# A Guided Tour of a Designed Binder on TusB

## The covered surface

The target was TusB, from a Poribacteria bacterium, a subunit of the complex that in well-studied bacteria relays sulfur for tRNA modification. The surface the binder covered had two characters. Ile6, Ile33, Val72 and Phe76 offered greasy patches, while Arg8, Arg9 and Arg57 brought positive charge and Glu52, Asp53, Glu69 and Asp73 brought negative charge. His68, Gln34, Ser83 and Trp84 lay among them.

Target sequence: MKVLHIVRRPDDAYAMEMIAAQDSSHDLRVAFIQDGVFRPTAPTATRYVVEEDCVARGVEAAAESVTHEQLVDLIFDSDRVISW

The binder was a single small protein of 93 residues. At the start, its Phe12 lay against the target's Ile6, Arg8, Ile33 and Ser83. Its Arg63 paired with Glu52 and Glu69, its Asp83 paired with Arg57, and its strand residues Phe65, Val72 and Ile74 covered the target's Val72.

Starting design: RRVRNWRVVLAFPPDDDDDDEPITAEDLLEAAREIGGEPDLDVDSLSDPSDAVTFSVPRFTARVFRRGDYLVFILSPRRRPHDLLAIVIGEID

Predicted complex (target, then binder):
Amino acid sequence: MKVLHIVRRPDDAYAMEMIAAQDSSHDLRVAFIQDGVFRPTAPTATRYVVEEDCVARGVEAAAESVTHEQLVDLIFDSDRVISW
Amino acid sequence: RRVRNWRVVLAFPPDDDDDDEPITAEDLLEAAREIGGEPDLDVDSLSDPSDAVTFSVPRFTARVFRRGDYLVFILSPRRRPHDLLAIVIGEID
């Protein structure tokens, strides 16, 4: 099952704890948006950062960069989407 | 062409520290329906995401593009047009 988590805060320990507790047989993905692009770290999940948020904040992307349009593609490709 | 069955796919409420006015799902849907009903929006000319068109309404900036049978709205606050606030979709008839 493809699960996309969307994380908008840096160092969101609660979100990371919940992501880490998920069944490892799932295809876990995390997209960091807004201030989340400052600290785009996640356990065992494929990580994405939103390019527009990185540009707006002057931050070099520390994970695979996606545009807003590509984020929509990730959402439609996912079986479940959870936002924090 | 008509666009129907508007729905909010994703929304992010402002943080307590942002000072932004409250935004409801109804506000997002109303903005999307208003923009999607504009006569100068040519749905048939939007053939892929790179053809996205930008609209501004008083509270939001919207990037609008077509994905298959859906019209997709990426909404940002007017004051922070780079921040993703919501994604709204409608079905193209």

Structures and effects alike were calculated, the effects from scores of the modelled interfaces; nothing was measured at the bench. Each candidate was built from the best design so far and compared with it.

## The loop beside Ile6 and Arg8

The first candidate carried two mutations, Phe12 to Met in a loop and Gly36 to Ala in the binder's helix. Together they were predicted to be strongly advantageous, and both were carried forward. Met12 touched the same four target residues as Phe12 had: Ile6, Arg8, Ile33 and Ser83. The change showed next door, where the backbone of Ala11 gained a hydrogen bond to Ser83 and Pro13 came to rest against Ser83 and Trp84. Perhaps the slimmer methionine let its neighbors settle closer. Residue 36 had no steady target contact in either form, and its share of the gain could not be separated.

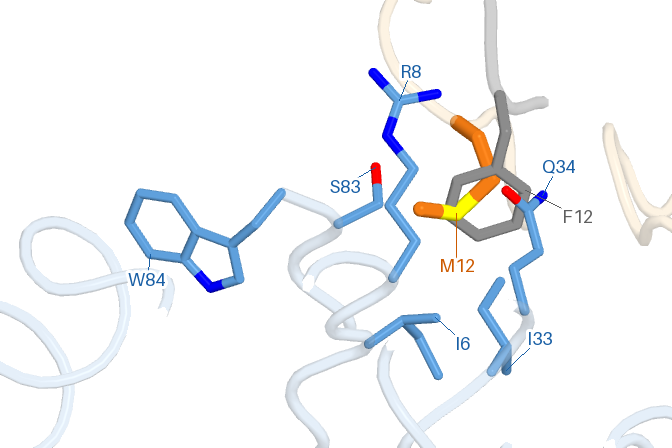
Phe12 to Met, with the old side chain in gray, the new one in orange and the target's Ile6, Arg8, Ile33, Gln34, Ser83 and Trp84 in blue. The close-ups each come from a single predicted structure, whose polar contacts are dashed; some don't hold up in repeat predictions, and the text doesn't count them.

The next candidate stayed at that position, with Met12 to Glu. Predicted binding was weaker, so Met12 stayed. Methionine had reached across four target residues; glutamate kept only a slight contact with Arg8. The opposite charges of Glu12 and Arg8 might have looked promising, but a charged side chain probably suited poorly a spot shared with the oily Ile6 and Ile33. The backbone hydrogen bonds of Ala11 to Ser83 and Pro13 to Arg8 were also lost.

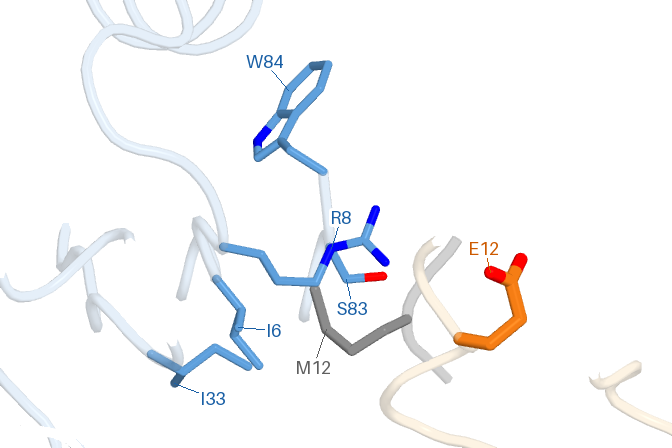
Met12 to Glu, beside the target's Ile6, Arg8, Ile33, Ser83 and Trp84.

## Between Gln34 and Arg57

At the other end of the binder, a candidate changed Leu84 to Glu in a loop. This was predicted to be severely damaging, and it was set aside. In the best design so far, the backbone of Leu84 made a hydrogen bond to the target's Gln34. With glutamate in place, residue 84 only grazed Gln34, and the backbone of neighboring Asp83 made that bond instead. The likely problem was a charge where an oily side chain had been.

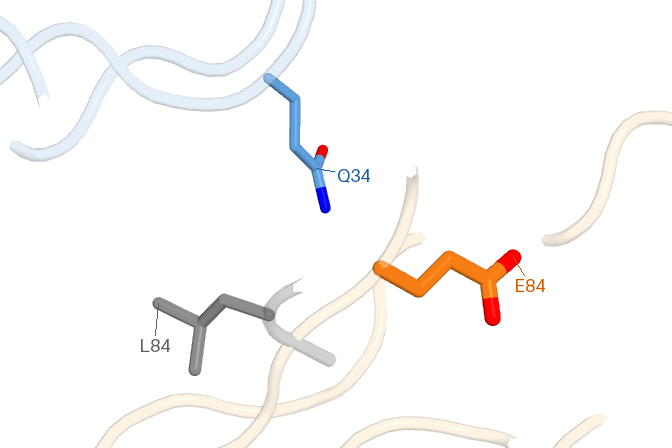
Leu84 to Glu, with the old binder laid onto the new pose and the target's Gln34 drawn.

Another candidate paired Met12 to Phe with Arg66 to Pro, the latter in a strand. Predicted binding was far weaker, and neither mutation was kept. Phe12 lay against the same Ile6, Arg8, Ile33 and Ser83 as Met12, while residue 66 had no steady contact before or after. What disappeared was nearby: Pro13 left Ser83 and Trp84, and Pro14 lost its backbone hydrogen bond to Arg8. Proline often disturbs strands, so Pro66 may have contributed, but this pair could not say how much.

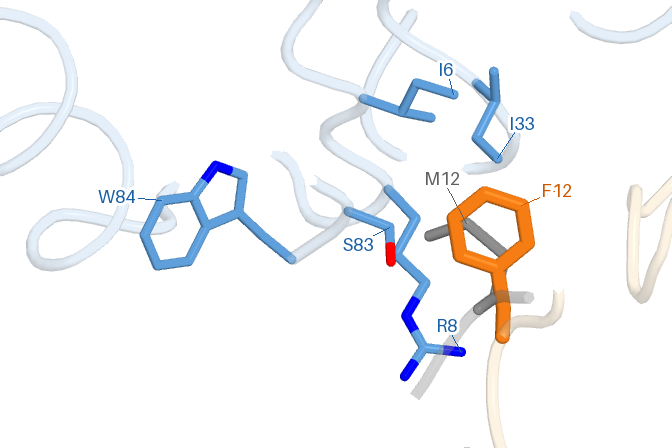
Met12 to Phe, beside the target's Ile6, Arg8, Ile33, Ser83 and Trp84.

Asp83 to Ser came as a single loop mutation. It was predicted to be damaging, though not as severely as the previous pair, and Asp83 remained. The aspartate had formed a salt bridge with the target's Arg57 and rested against Gln34, despite sitting near Asp53, which carries the same charge. Serine made no steady contact. Relief from Asp53 was apparently worth less than the lost attraction to Arg57.

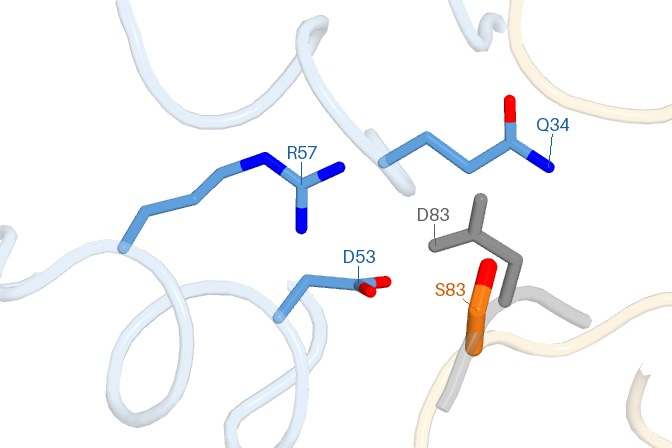
Asp83 to Ser, beside the target's Gln34, Asp53 and Arg57.

## The acidic helix and its neighbors

Two strand mutations came next, Arg63 to Thr and Ile89 to Trp. The pair gave weaker predicted binding and went no further. Arg63 had held salt bridges with Glu52 and Glu69 and a hydrogen bond to His68; Thr63 held nothing steadily. Trp89, meanwhile, spread from the target's Phe76 onto Ile75 as well. Losing a positive charge opposite two acids is a plausible cost, but the pair did not show which mutation was responsible.

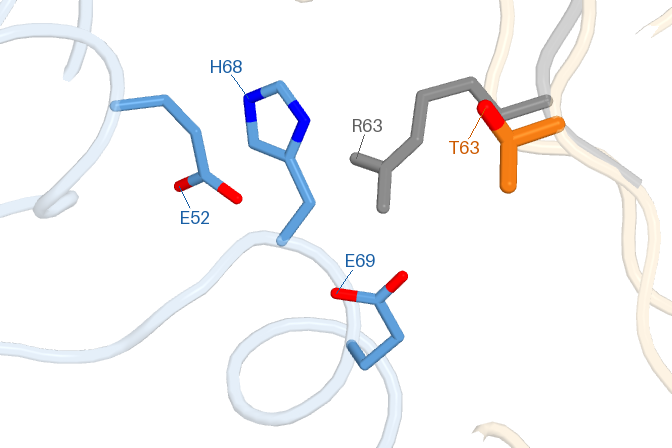
Arg63 to Thr, beside the target's Glu52, His68 and Glu69.

Arg63 to Thr then returned with a different partner, Tyr70 to Phe. This time the predicted effect was neutral, and the best design so far was unchanged. Thr63 again gave up the contacts with Glu52, Glu69 and His68, and Phe70 no longer touched the target's Phe76 as Tyr70 had. Arg67 did gain a contact with Val72. So the loss of Arg63 could be tolerated in at least one setting. Either Trp89 had caused much of the earlier harm, or Phe70 offset the loss here; the contacts did not decide between them.

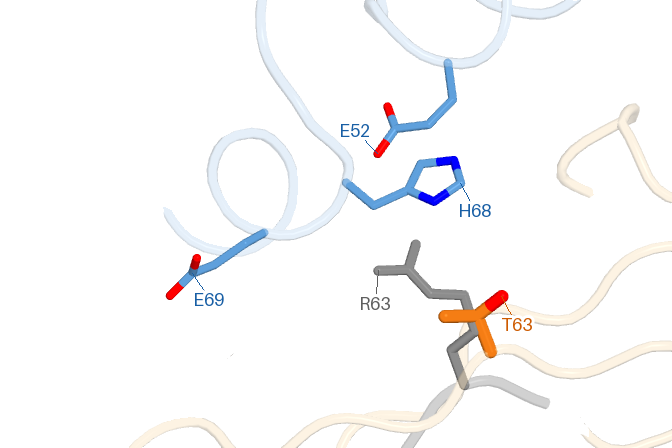
Arg63 to Thr in its second pairing, beside the target's Glu52, His68 and Glu69.

Back at the first loop, one candidate joined Ala11 to Gln with Met12 to Phe. It was predicted to bind less well, so Ala11 and Met12 stayed. Gln11 kept the backbone hydrogen bond to Ser83, and Phe12 kept all four of methionine's partners. Yet Pro13 again came away from Ser83 and Trp84, and Leu10 lost Ile75. The bulk of phenylalanine may have crowded its neighbors, although Gln11 was also new.

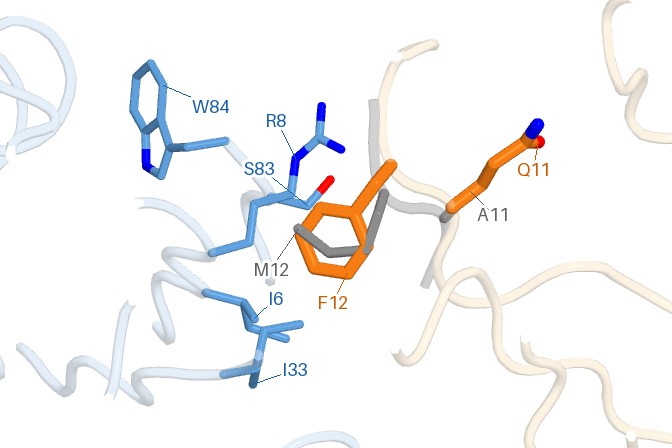
Met12 to Phe and Ala11 to Gln, beside the target's Ile6, Arg8, Ile33, Ser83 and Trp84.

Tyr70 to His and Leu84 to Pro were tried together. The combination was predicted to be highly damaging and was dropped. On paper, both positions looked well served: His70 still lay against Phe76, and Pro84 kept the backbone hydrogen bond to Gln34 while also touching His68. Losses appeared farther off, where Leu10 left Ile75 and Met12 left Ile6 and Ser83. The contacts at the mutated positions did not account for so large a drop.

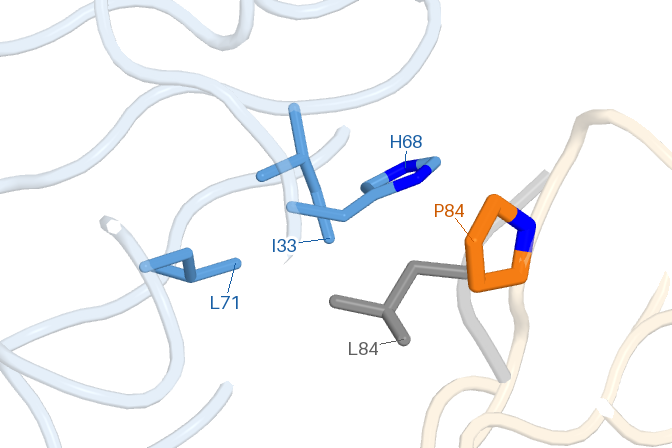
Leu84 to Pro, beside the target's Ile33, His68 and Leu71.

Pro14 to Ala and Arg67 to Phe made up another pair. Predicted binding was about level with the best design so far, which therefore stood. Ala14 lost the backbone hydrogen bond to Arg8. Phe67 gave up the arginine's salt bridge with Asp73 but lay against Glu69, Val72, Asp73 and Phe76. Wider aromatic contact may have made up for the missing charge pair, though the two mutations were never separated.

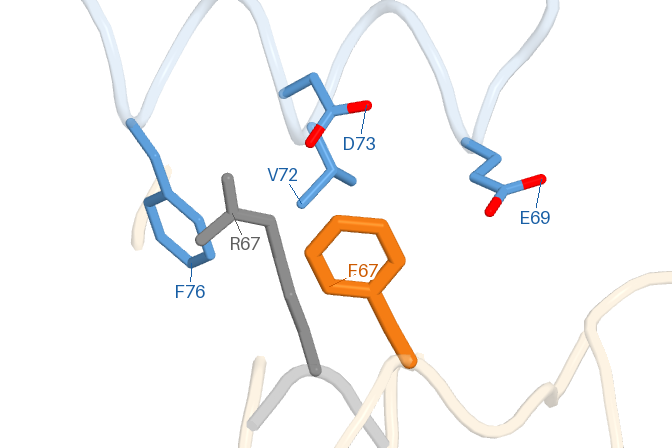
Arg67 to Phe, beside the target's Glu69, Val72, Asp73 and Phe76.

## The strands facing the helix

Leu85 to Ser was a single strand mutation at a position with no steady target contact in either form. It was nonetheless predicted to be severely damaging, and Leu85 stayed. The only listed loss was Pro13's contact with Ser83, too little to explain the result. A leucine pointing away from the target may well help hold the binder's own fold together, and a small polar serine would do that poorly. That remained an inference, not something the contacts showed.

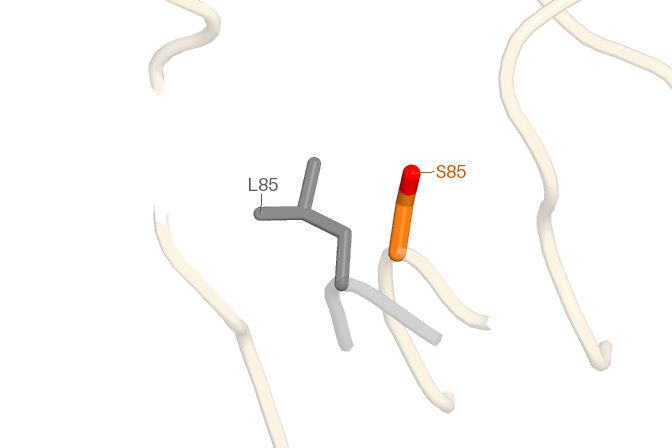
Leu85 to Ser, with no target residue close enough to be drawn.

Then came Arg67 to Ile with Leu84 to Ser. Predicted binding was far weaker, and the pair was rejected. Ile67 touched Glu69 and Val72 but lost both the salt bridge with Asp73 and the contact with Phe76. Ser84 kept the backbone hydrogen bond to Gln34, so that bond alone could not secure a good result. The binder also shifted on the target, which made it harder to assign blame. One reasonable suspicion was the loss of leucine's oily side chain.

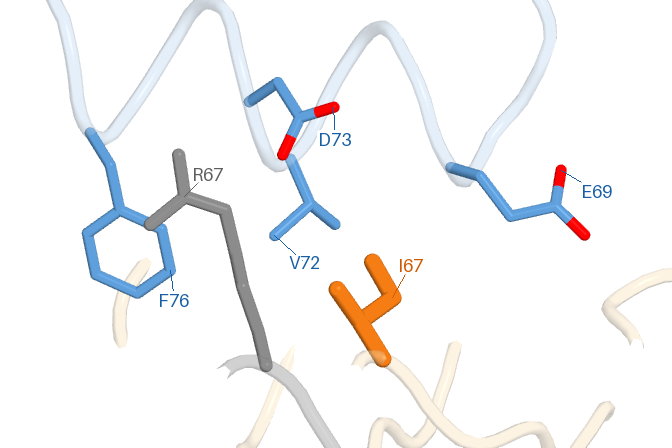
Arg67 to Ile, beside the target's Glu69, Val72, Asp73 and Phe76.

The following candidate combined Ala52 to Glu in a loop with Ile74 to Met in a strand. The prediction was strongly unfavorable, and both original residues were retained. Ala52 had only brushed the target's Glu69, and the binder's new Glu52 had no steady contact at all. Met74 kept His68 but lost Val72. Arg63 also lost its salt bridge with the target's own Glu52. Adding negative charge near an already acidic stretch may have hurt, but the weaker hold on Val72 was an equally open explanation.

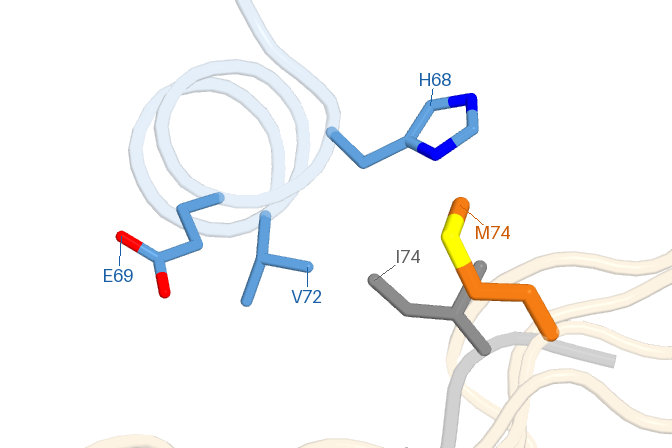
Ile74 to Met, beside the target's His68, Glu69 and Val72.

Phe65 to His was tested alone in the neighboring strand. It was predicted to be very damaging, so Phe65 stayed. Phenylalanine had covered Glu69 and Val72; histidine held on only to Val72. A more polar ring was probably a poorer match for this greasy contact. The first loop changed too, with Met12 losing Ile6 and the Ala11 backbone losing Ser83.

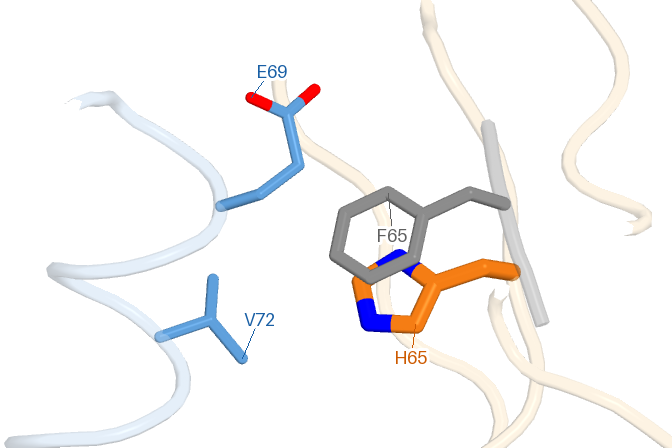
Phe65 to His, beside the target's Glu69 and Val72.

## From Gln34 to Trp84

Leu84 to His brought another single mutation to the loop by Gln34. Predicted binding fell sharply, and Leu84 was kept. His84 barely reached Gln34 and lost the backbone hydrogen bond, while new backbone bonds formed from Met12 to Gln34 and from His82 to Arg57. Those gains did not rescue the design. As with glutamate, a more polar side chain seemed a poor stand-in for leucine.

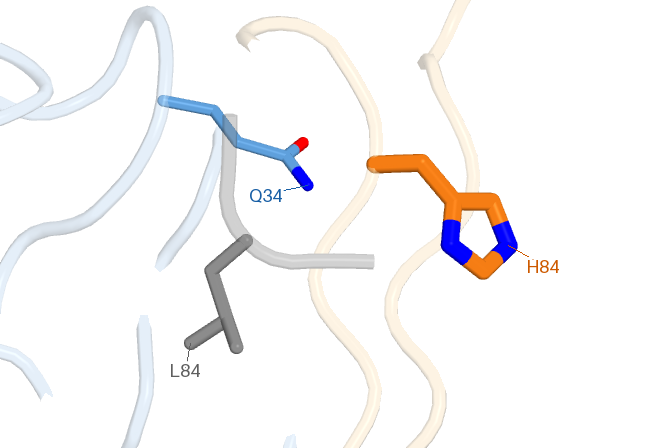
Leu84 to His, with the old binder laid onto the new pose and the target's Gln34 drawn.

Ser76 to Phe changed a strand residue that had made no steady target contact. This mutation was predicted to be advantageous, a plain gain, and the binder's Phe76 was carried forward. The new side chain lay against the target's His68, where serine had not reached. Contact between two aromatic rings probably helped. The gain came even though Arg63 lost its salt bridge with Glu69.

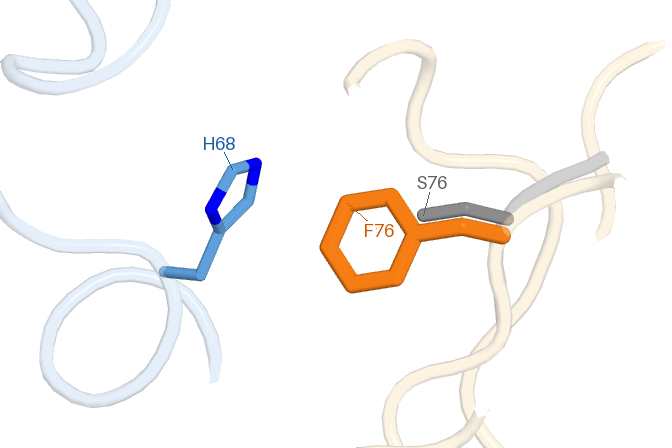
Ser76 to Phe, beside the target's His68.

With Phe76 in place in the binder, Met12 to Phe was tried on its own. It was predicted to be severely damaging, and Met12 stayed. This was the cleanest view of the swap, with no second mutation to cloud it. Phe12 touched the same Ile6, Arg8, Ile33 and Ser83, so the list of partners did not explain the drop. Around it, the backbone of Ala11 and the side chain of Pro13 both lost Ser83. The larger, stiffer ring may have pushed its neighbors out of place.

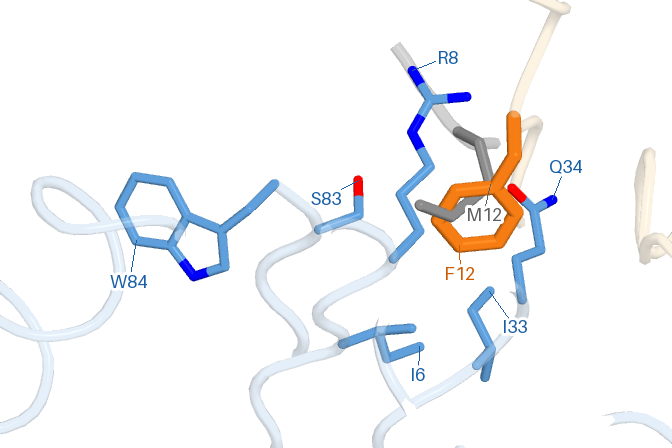
Met12 to Phe on its own, beside the target's Ile6, Arg8, Ile33, Gln34, Ser83 and Trp84.

Leu10 to Gln and Pro13 to Gly arrived together. Their predicted effect was damaging, and the best design so far held its place. Leu10 had rested against Ile6 and Ile75; Gln10 offered a backbone hydrogen bond to Ser83 instead. Gly13 retained only a faint contact with Arg8, without Pro13's backbone bond or its contacts with Ser83 and Trp84. Less oily surface was a likely cost, shared between the two positions in unknown measure.

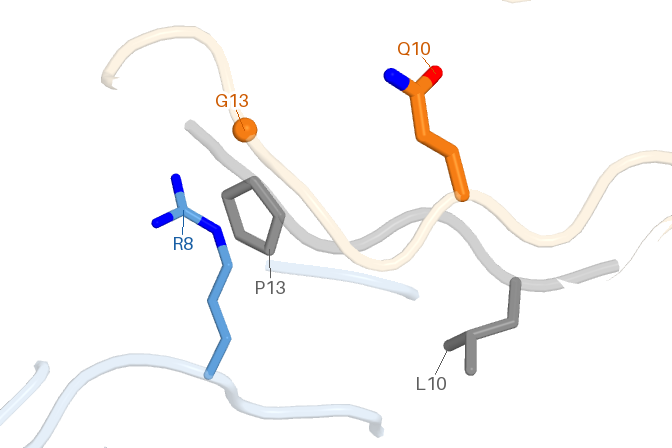
Leu10 to Gln and Pro13 to Gly, with the old binder laid onto the new pose and the target's Arg8 drawn.

Pro13 to Trp and Phe65 to Leu were also paired. Predicted binding was stronger, by a plain margin, and both were carried forward. Trp13 kept the backbone hydrogen bond to Arg8 but, surprisingly, lost proline's contacts with Ser83 and Trp84. Leu65 still covered Glu69 and Val72, as Phe65 had. Elsewhere, Asp15 gained a salt bridge with Arg9 and Arg63 regained one with Glu69. Those extra charge pairs may have helped, but the contacts did not reveal which mutation mattered more.

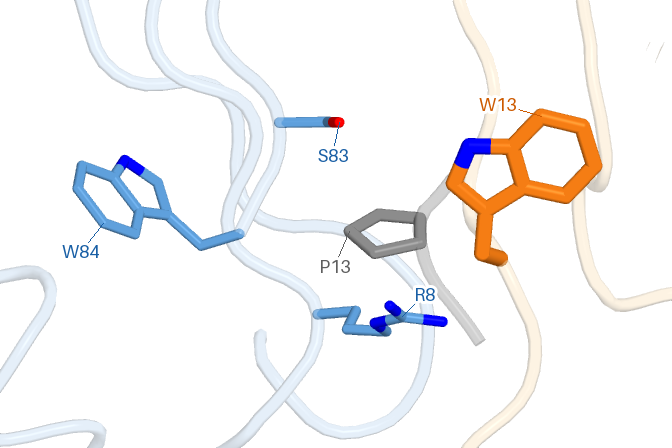
Pro13 to Trp, beside the target's Arg8, Ser83 and Trp84.

That candidate was the best overall. It carried Met12, Trp13, Ala36, Leu65 and Phe76, and was predicted to bind far more strongly than the starting design.

Final design: RRVRNWRVVLAMWPDDDDDDEPITAEDLLEAAREIAGEPDLDVDSLSDPSDAVTFSVPRFTARVLRRGDYLVFILFPRRRPHDLLAIVIGEID

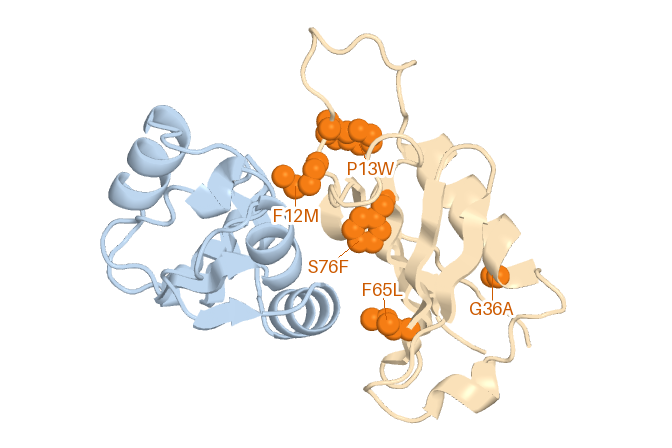
The whole final complex, with the target in pale blue, the binder in pale orange and the side chains that differ from the start as orange spheres.

## What this target wants from a binder

For the pocket formed by Ile6, Arg8, Ile33 and Ser83, the predictions favored a flexible, oily methionine at binder position 12. Phenylalanine fared worse in every comparison, including one on its own, and glutamate also fared worse. Nearby, they favored oily Leu10 and accepted either Pro13 or Trp13; the Gln10 and Gly13 pair lost ground, with blame unassigned.

Against Glu69 and Val72, they favored an oily side chain at position 65. Phenylalanine and leucine both served, although leucine was tested only alongside Trp13, while histidine was strongly disfavored. Phe76 on the binder, facing the target's His68, was a clear gain by itself.

Leu84 deserved protection. Glutamate and histidine were each severely damaging alone, and proline and serine appeared only in pairs that failed badly. Keeping the backbone bond to Gln34 did not save those pairs. Leu85 also mattered, despite making no steady target contact.

Charge helped where it met its opposite. Asp83 facing Arg57 was worth keeping. Arg63 facing Glu52 and Glu69 looked useful but not indispensable, since threonine was tolerated in one pairing. At position 67, arginine paired with Asp73, and phenylalanine was tolerated alongside Ala14; isoleucine appeared only in a poor pair.

The predictions therefore favored oily side chains over the greasy patches, opposite charges facing the target's charged residues, and caution with polar swaps at leucines, even those that seem to touch nothing.